# Mutating a minibinder against the Spo0A C-terminal domain

The binder covers a patch of helices and loops on the C-terminal domain of Spo0A, a sporulation initiation factor from Clostridia. This surface mixes hydrophobic side chains with polar and charged ones.

Target sequence: MKYERETCNLLRRLGVNNSYVGFRYTVYGVIRAIANPELLIYISKGLYVEISAEYHTSIGCVERNIRTIISTIWLHGDRQLLNQVFGFELEQKPRNGAFIDALSHYVVEHYYD

Starting 72-residue minibinder: QNEERVREVARRAREIAEEYEGSDDISGLTRRVWQAYEEVAAGVDPGDEDELDFLQIIAFYIYRDFVRALRR

Structure prediction before any mutation:
């Protein structure tokens, strides 16, 4: 899928990989958010529904596992790169929606670099 | 209420950015925008995770635009 490799590589640089269940949820979620940003307006009824259907799991499982990805990056990952992804220095751990949105914009902007 | 809070976050973020126009105090701007987001978010039903998520997206989008403009 377009942007899949770039999203995976970005997440690995941030400090996570496929050993986290939320890794593939995040990758798929970013690709879907790039294609349809409206999925983020009511995230549990848009994006999480699509991810949960793709991976045959629950909306709650999707939410928790993406949150774990973010927590792992925040505690053990590349905080400087995370700030670059957001375009400013984060004061606190971001929520799932803001994280997905920031990744989606960053991946698109750096696709051919 | 959701629509109203989105407008409030956006209004506050723009007001703060205008206040810092020409300033090199990026840390102060960041702190002020985070504070404004948190103040609006405090009015959200704690169980409404969708609204909390979307409010943060809006605040960060507006703030990112201003930071980019300052760096160009």
């Amino acid at each position: 899928m377009k942007y899949e490799r770039e999203t995976c590589n970005l997440l690995r640089r941030l400090g996570v990989n496929n050993s986290y269940v939320g890794f593939r949820y995040t990758v798929y979620g970013v690709i879907r958010a790039i294609a349809n940003p409206e999925l983020l307006i009511y995230i549990s009824k848009g994006l999480y529904v699509e991810i949960s259907a793709e991976y045959h799991t629950s909306i709650g499982c999707v939410e928790r596992n993406i949150r774990t990805i973010i927590s792992t990056i925040w505690l053990h990952g590349d905080r400087q790169l995370l700030n670059q992804v957001f375009g400013f220095e984060l004061e606190q751990k971001p929520r799932n929606g803001a994280f997905i949105d920031a990744l989606s914009h960053y991946v698109v902007e750096h696709y051919y670099d | 209420q959701n629509e109203e809070r989105v407008r409030e976050v956006a209004r506050r973020a723009r007001e703060i950015a205008e206040e810092y126009e020409g300033s090199d105090d990026i840390s102060g701007l960041t702190r002020r925008v985070w504070q404004a987001y948190e103040e609006v978010a405090a009015g959200v039903d704690p169980g409404d995770e969708d609204e909390l998520d979307f409010l943060q997206i809006i605040a960060f989008y507006i703030y990112r635009d201003f930071v980019r403009a300052l760096r160009r």

Every structure and every change in binding described here is computed, not measured. Each step mutates the binder and is compared with the running best, initially the starting design. Residues belong to the binder unless marked as the target's.

## Step 1

Q: D50, in helix 3, packs against target Y42 and S44, hydrogen-bonds to that serine's side chain and backbone, and pairs with target K45. Is D50V a predicted gain, loss or neutral change in binding?

A: A large loss. Valine keeps only target Y42, probably because it cannot make aspartate's polar bonds.

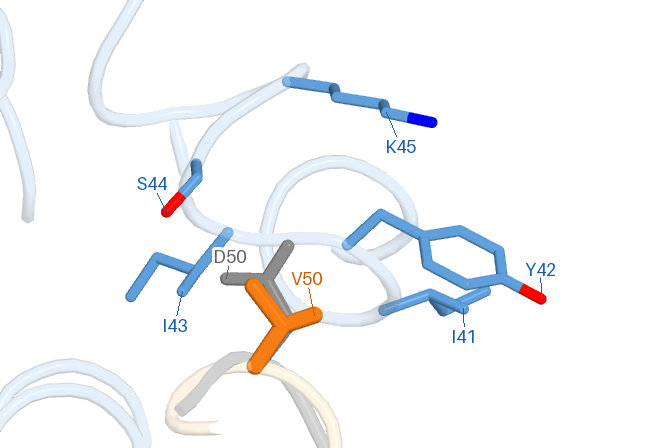
D50V beside target residues I41 to K45, with the old side chain gray, the new one orange and the target's residues blue. In every panel, a dashed line is a polar contact in that particular model; the text counts only contacts that most of the models share.

## Step 2

Q: W34, in helix 2, lies against target loop residues L90, E91 and Q92. Is W34Y expected to gain or lose affinity?

A: Likely neither, so the running best stays. Tyrosine trades target L90 for a hydrogen bond to the backbone of target E91, perhaps an even exchange. D50's salt bridge also disappears, at little apparent cost.

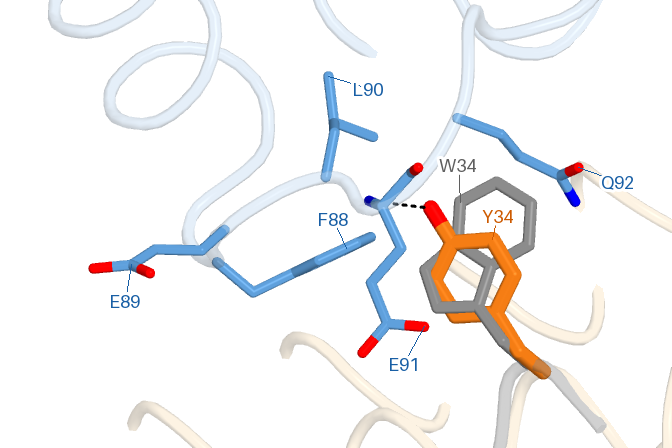
W34Y beside target residues F88 to Q92.

## Step 3

Q: Q56, in helix 3, touches target R95 and A98 and hydrogen-bonds to the arginine's backbone. Does Q56D raise, lower or preserve predicted binding?

A: It lowers it sharply, and the binder cannot be placed reliably. Aspartate may be too short for the backbone bond, and it lacks glutamine's donor group.

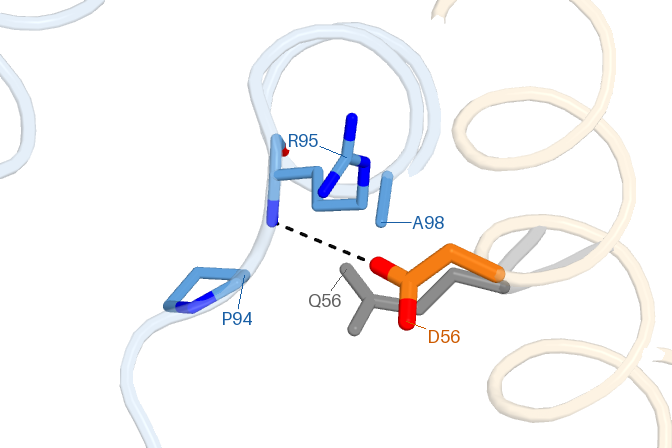
Q56D with target P94, R95 and A98.

## Step 4

Q: E49 forms a salt bridge with target R95, while neighbouring D50 bonds to target S44 and K45. Does E49Q with D50T favour or disfavour modelled binding?

A: The pair strongly disfavours it. Q49 only grazes target R95, and T50 keeps just target Y42. New hydrogen bonds from D53 to the backbone of target N96 and G97 apparently cannot compensate.

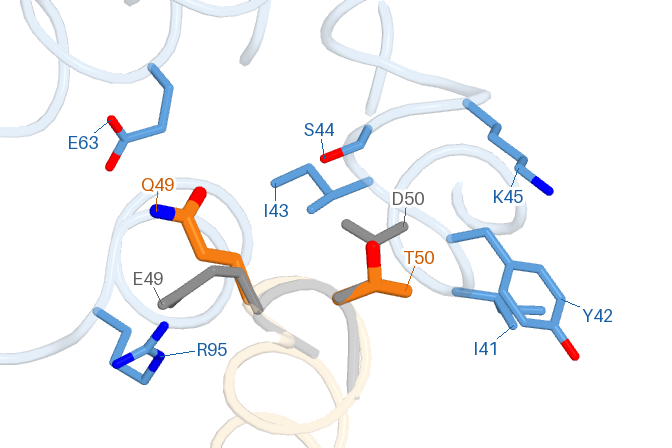
E49Q and D50T with target I41 to K45, E63 and R95.

## Step 5

Q: In helix 3, L52 rests on target R95, and F60 nestles among target F86, F88, L90 and A98. Would L52F with F60G help or hurt the predicted interaction?

A: Hurt, badly, with no dependable binding pose. Stripping the ring from that hydrophobic cluster is a plausible cause, though L52F may contribute.

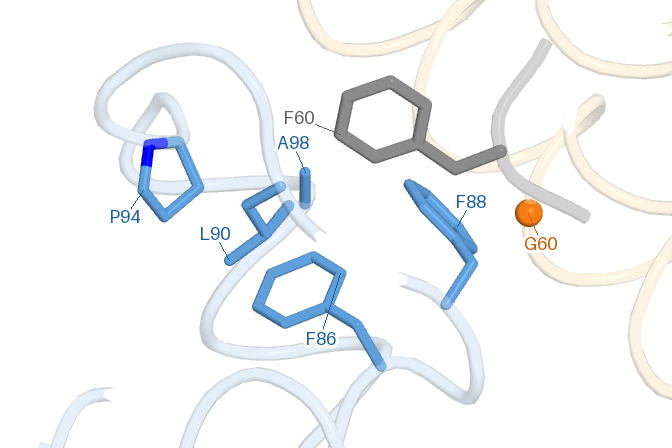
F60G with target F86, F88, L90, P94 and A98.

## Step 6

Q: Q56 bonds through its amide to the backbone of target R95. Is Q56F a gain, a loss or neutral for computed binding?

A: A large loss, and the pose is uncertain. Phenylalanine cannot make that bond, and its bulk may fit poorly.

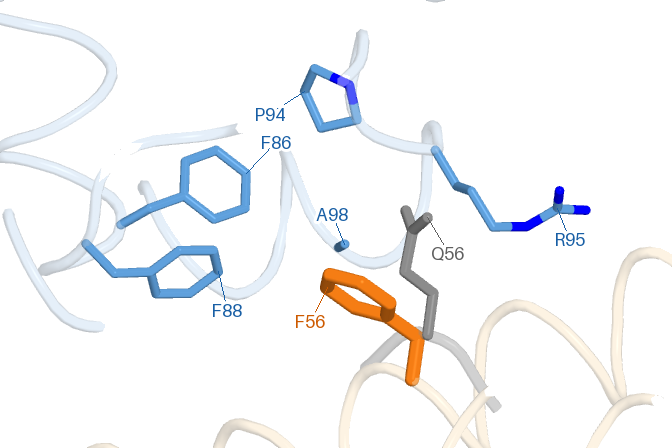
Q56F with target F86, F88, P94, R95 and A98.

## Step 7

Q: D50 engages target S44 and K45, while R68, late in helix 3, pairs with target E109. Is D50L with R68K expected to gain or lose affinity?

A: It is expected to lose a great deal, and no trustworthy complex emerges. Lysine keeps the charge, so suspicion falls on D50L, as step 1 also suggests.

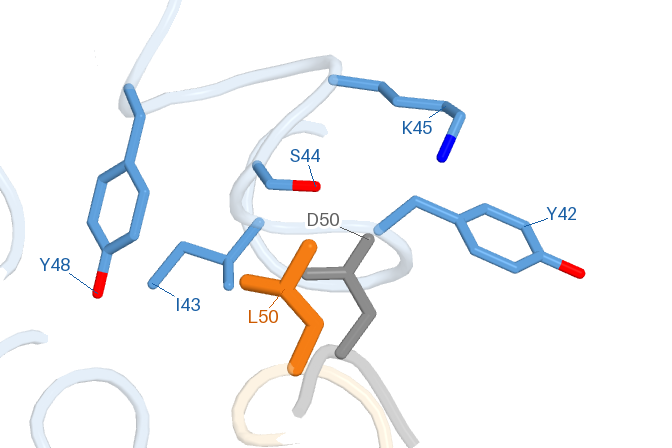
D50L, laid onto the earlier design's pose, with target Y42 to K45 and Y48.

## Step 8

Q: F54, in helix 3, leans on target I41, and R68 pairs with target E109. Does F54S with R68K raise, lower or preserve predicted binding?

A: It lowers it. K68 keeps the salt bridge, S54 bonds to the backbone of target I41, and D53 and R64 gain polar contacts, while D50 loses target K45. Reduced hydrophobic cover on target I41 may be the cost, but neither mutation is isolated.

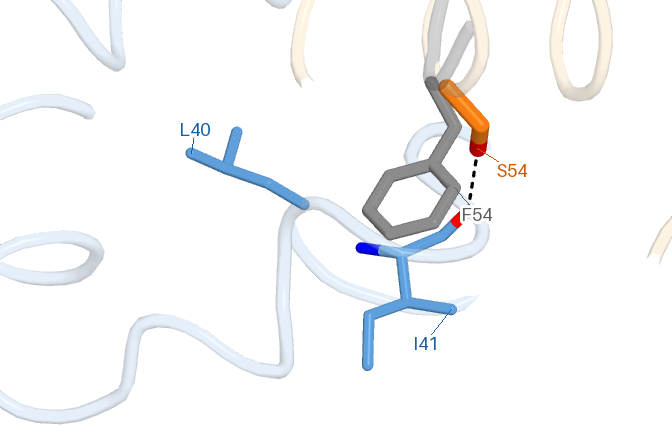
F54S with target L40 and I41.

## Step 9

Q: Q56 both packs against target R95 and bonds to its backbone. Does Q56M favour or disfavour modelled binding?

A: It strongly disfavours it. Methionine touches target P94, R95 and A98 without the hydrogen bond, and D50 loses its salt bridge. Similar size seems no substitute for the amide.

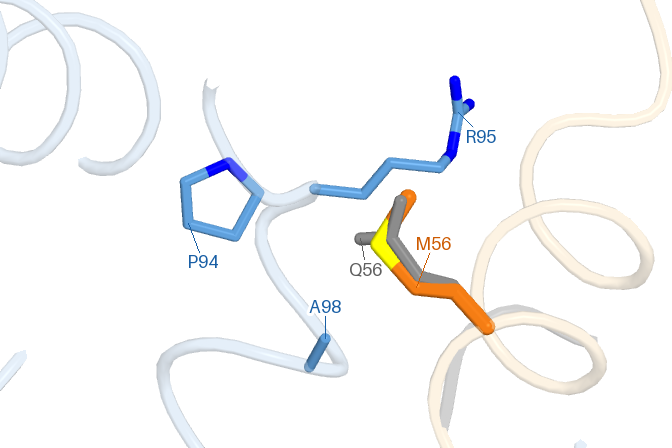
Q56M with target P94, R95 and A98.

## Step 10

Q: Q1, at the N-terminus, has no steady target contact, and F54 touches target I41. Would Q1M with F54Y help or hurt the predicted interaction?

A: Help, and both mutations enter the running best. M1 packs against target I41 and Y42, and its backbone hydrogen-bonds to the latter. Y54 keeps target I41. The added N-terminal contact may explain the gain, though the two effects cannot be separated.

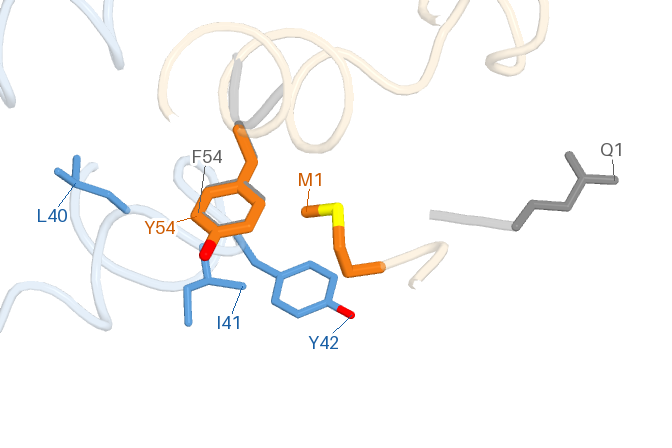
Q1M and F54Y with target L40, I41 and Y42.

## Step 11

Q: Q56 still touches target A98 and bonds to the backbone of target R95. Is Q56Y expected to gain or lose affinity?

A: It is expected to lose heavily. Tyrosine touches both residues but misses the bond. D50, D53 and F60 each shed a contact, suggesting that the ring disturbs how helix 3 sits.

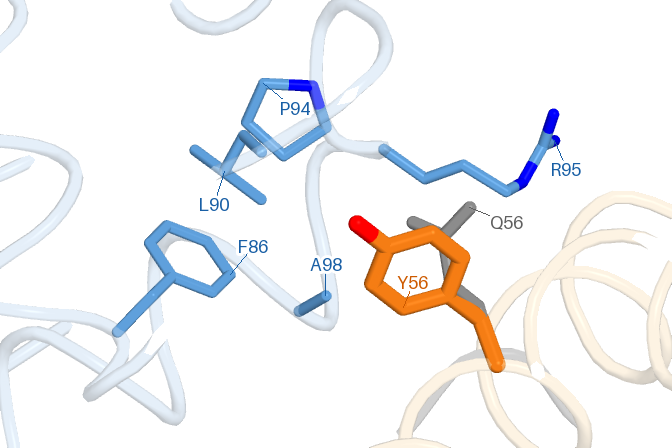
Q56Y with target F86, L90, P94, R95 and A98.

## Step 12

Q: L52 lies against target R95. Does L52E raise, lower or preserve predicted binding?

A: It roughly preserves it and is not carried forward. Glutamate keeps the packing and adds a salt bridge to that arginine, perhaps offset by W34 losing target E91 and D50 losing target K45.

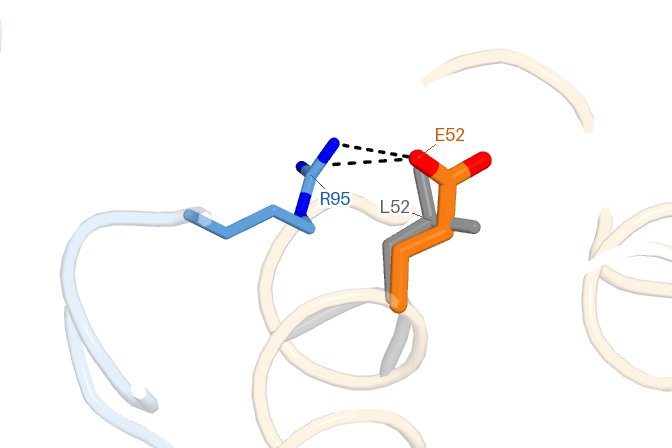
L52E with target R95.

## Step 13

Q: Y54 touches target I41, and R64, in helix 3, lies along target F86, G87 and F88. Does Y54F with R64Y favour or disfavour modelled binding?

A: The pair disfavours it. F54 keeps target I41, while Y64 loses target F88. That lost contact, the lost charge or the missing hydroxyl at position 54 could be responsible.

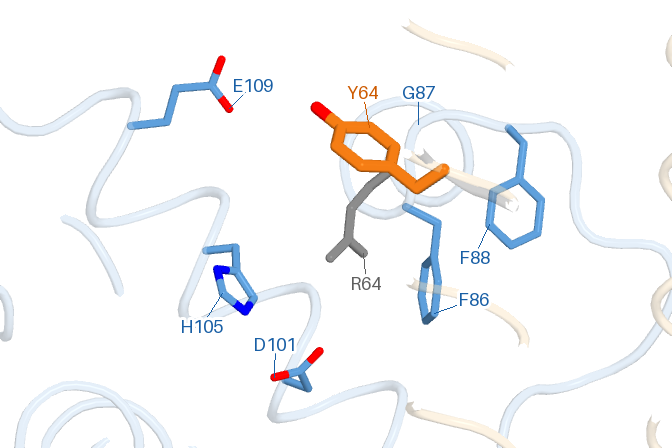
R64Y with target F86 to F88, D101, H105 and E109.

## Step 14

Q: R31, in helix 2, only brushes target E91, while D50 bonds to target S44 and K45. Is R31A with D50I a predicted gain, loss or neutral change?

A: A large loss, with no reliable placement of the binder. The missing aspartate is the likelier cause, given the other variants at position 50.

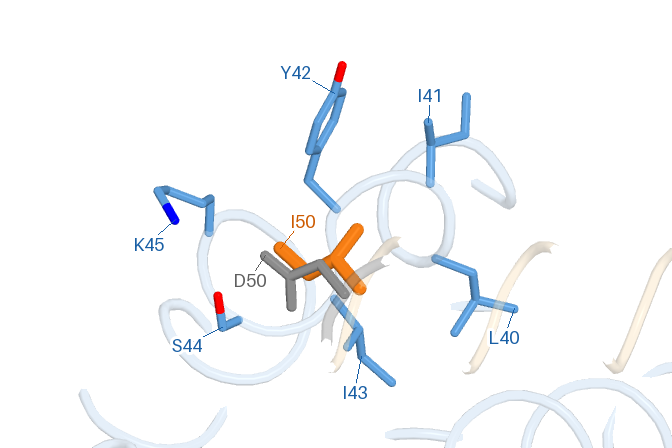
D50I, laid onto the earlier design's pose, with target L40 to K45.

## Step 15

Q: Y63, in helix 3, sits against target F88. Would Y63L help or hurt the computed interaction?

A: Help, greatly, and Y63L joins the running best. Leucine still touches target F88, and W34 regains a contact with target L90. The smaller side chain may let the loop fit more closely, but the contacts do not explain so large an effect.

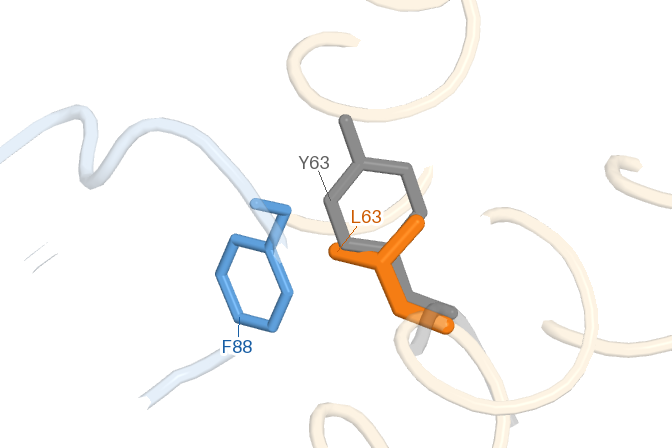
Y63L with target F88.

## Step 16

Q: Y54 covers target I41, while R64 now touches target F86 and F88 and pairs with target E109. Is Y54K with R64M expected to gain or lose affinity?

A: It is expected to lose affinity. K54 hardly reaches target I41, and M64 keeps only target F86. Among other shifts, M1 loses target I41 and I57 loses target L40. Thinner packing and lost salt bridges probably outweigh new bonds from D50 and D53 to the target's backbone.

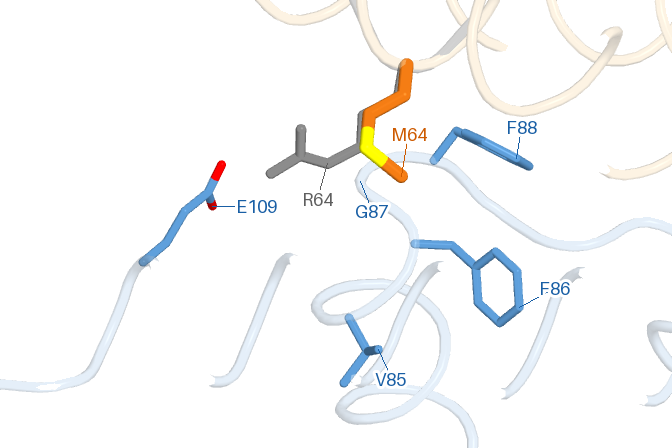
R64M with target V85 to F88 and E109.

## Step 17

Q: Q56 reaches target A98 and the backbone of target R95. Does Q56T raise, lower or preserve predicted binding?

A: It lowers it. Threonine touches only target R95 and is probably too short for the backbone bond. In helix 2, W34 loses target L90 and E91, and E38 loses its hydrogen bond to target Q92.

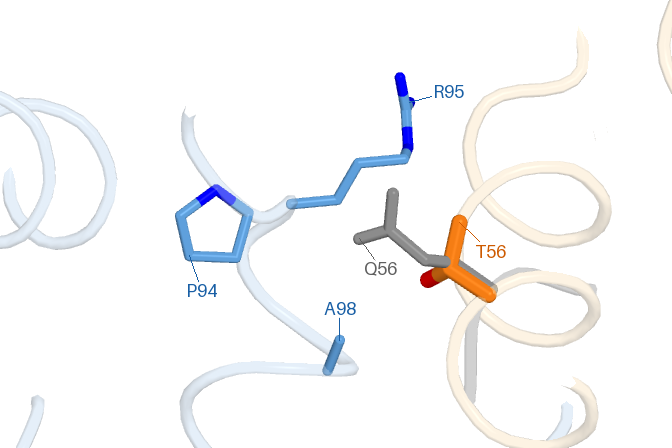
Q56T with target P94, R95 and A98.

## What this target wants from a binder

The overall best design carries Q1M, F54Y and Y63L. It is predicted to bind far better than the start, with a confidently modelled interface.

Final sequence: MNEERVREVARRAREIAEEYEGSDDISGLTRRVWQAYEEVAAGVDPGDEDELDYLQIIAFYILRDFVRALRR

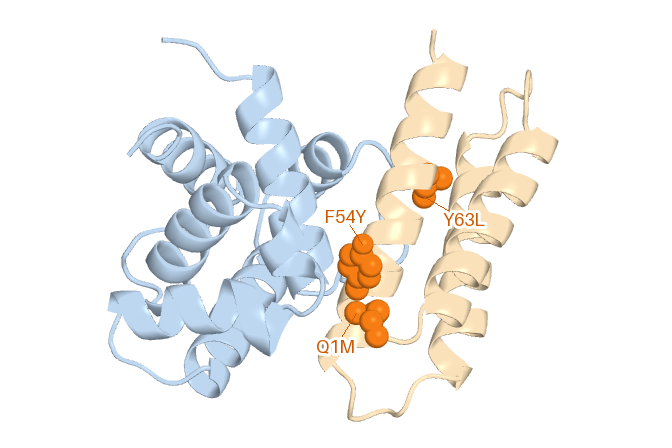
The final complex, with the target pale blue, the binder pale orange and the side chains that differ from the start as orange spheres.

Helix 3 carries most of the interface, and the predictions favour two specific polar residues there: aspartate at 50, facing target S44, and glutamine at 56, reaching the backbone of target R95. Every variant replacing either fares worse. D50's hydrogen bonds may matter more than its salt bridge, which can disappear without evident penalty.

Around these, the predictions favour hydrophobic cover: methionine at 1 together with tyrosine at 54 over target I41, and leucine rather than tyrosine at 63 against target F88. F60 and R64 appear worth keeping, although each is changed only alongside another mutation. Position 34 tolerates tyrosine, and position 52 glutamate.

The predictions argue against replacing the polar anchors with hydrophobic groups or near mimics, and, less firmly, against giving up the rings at 54 and 60.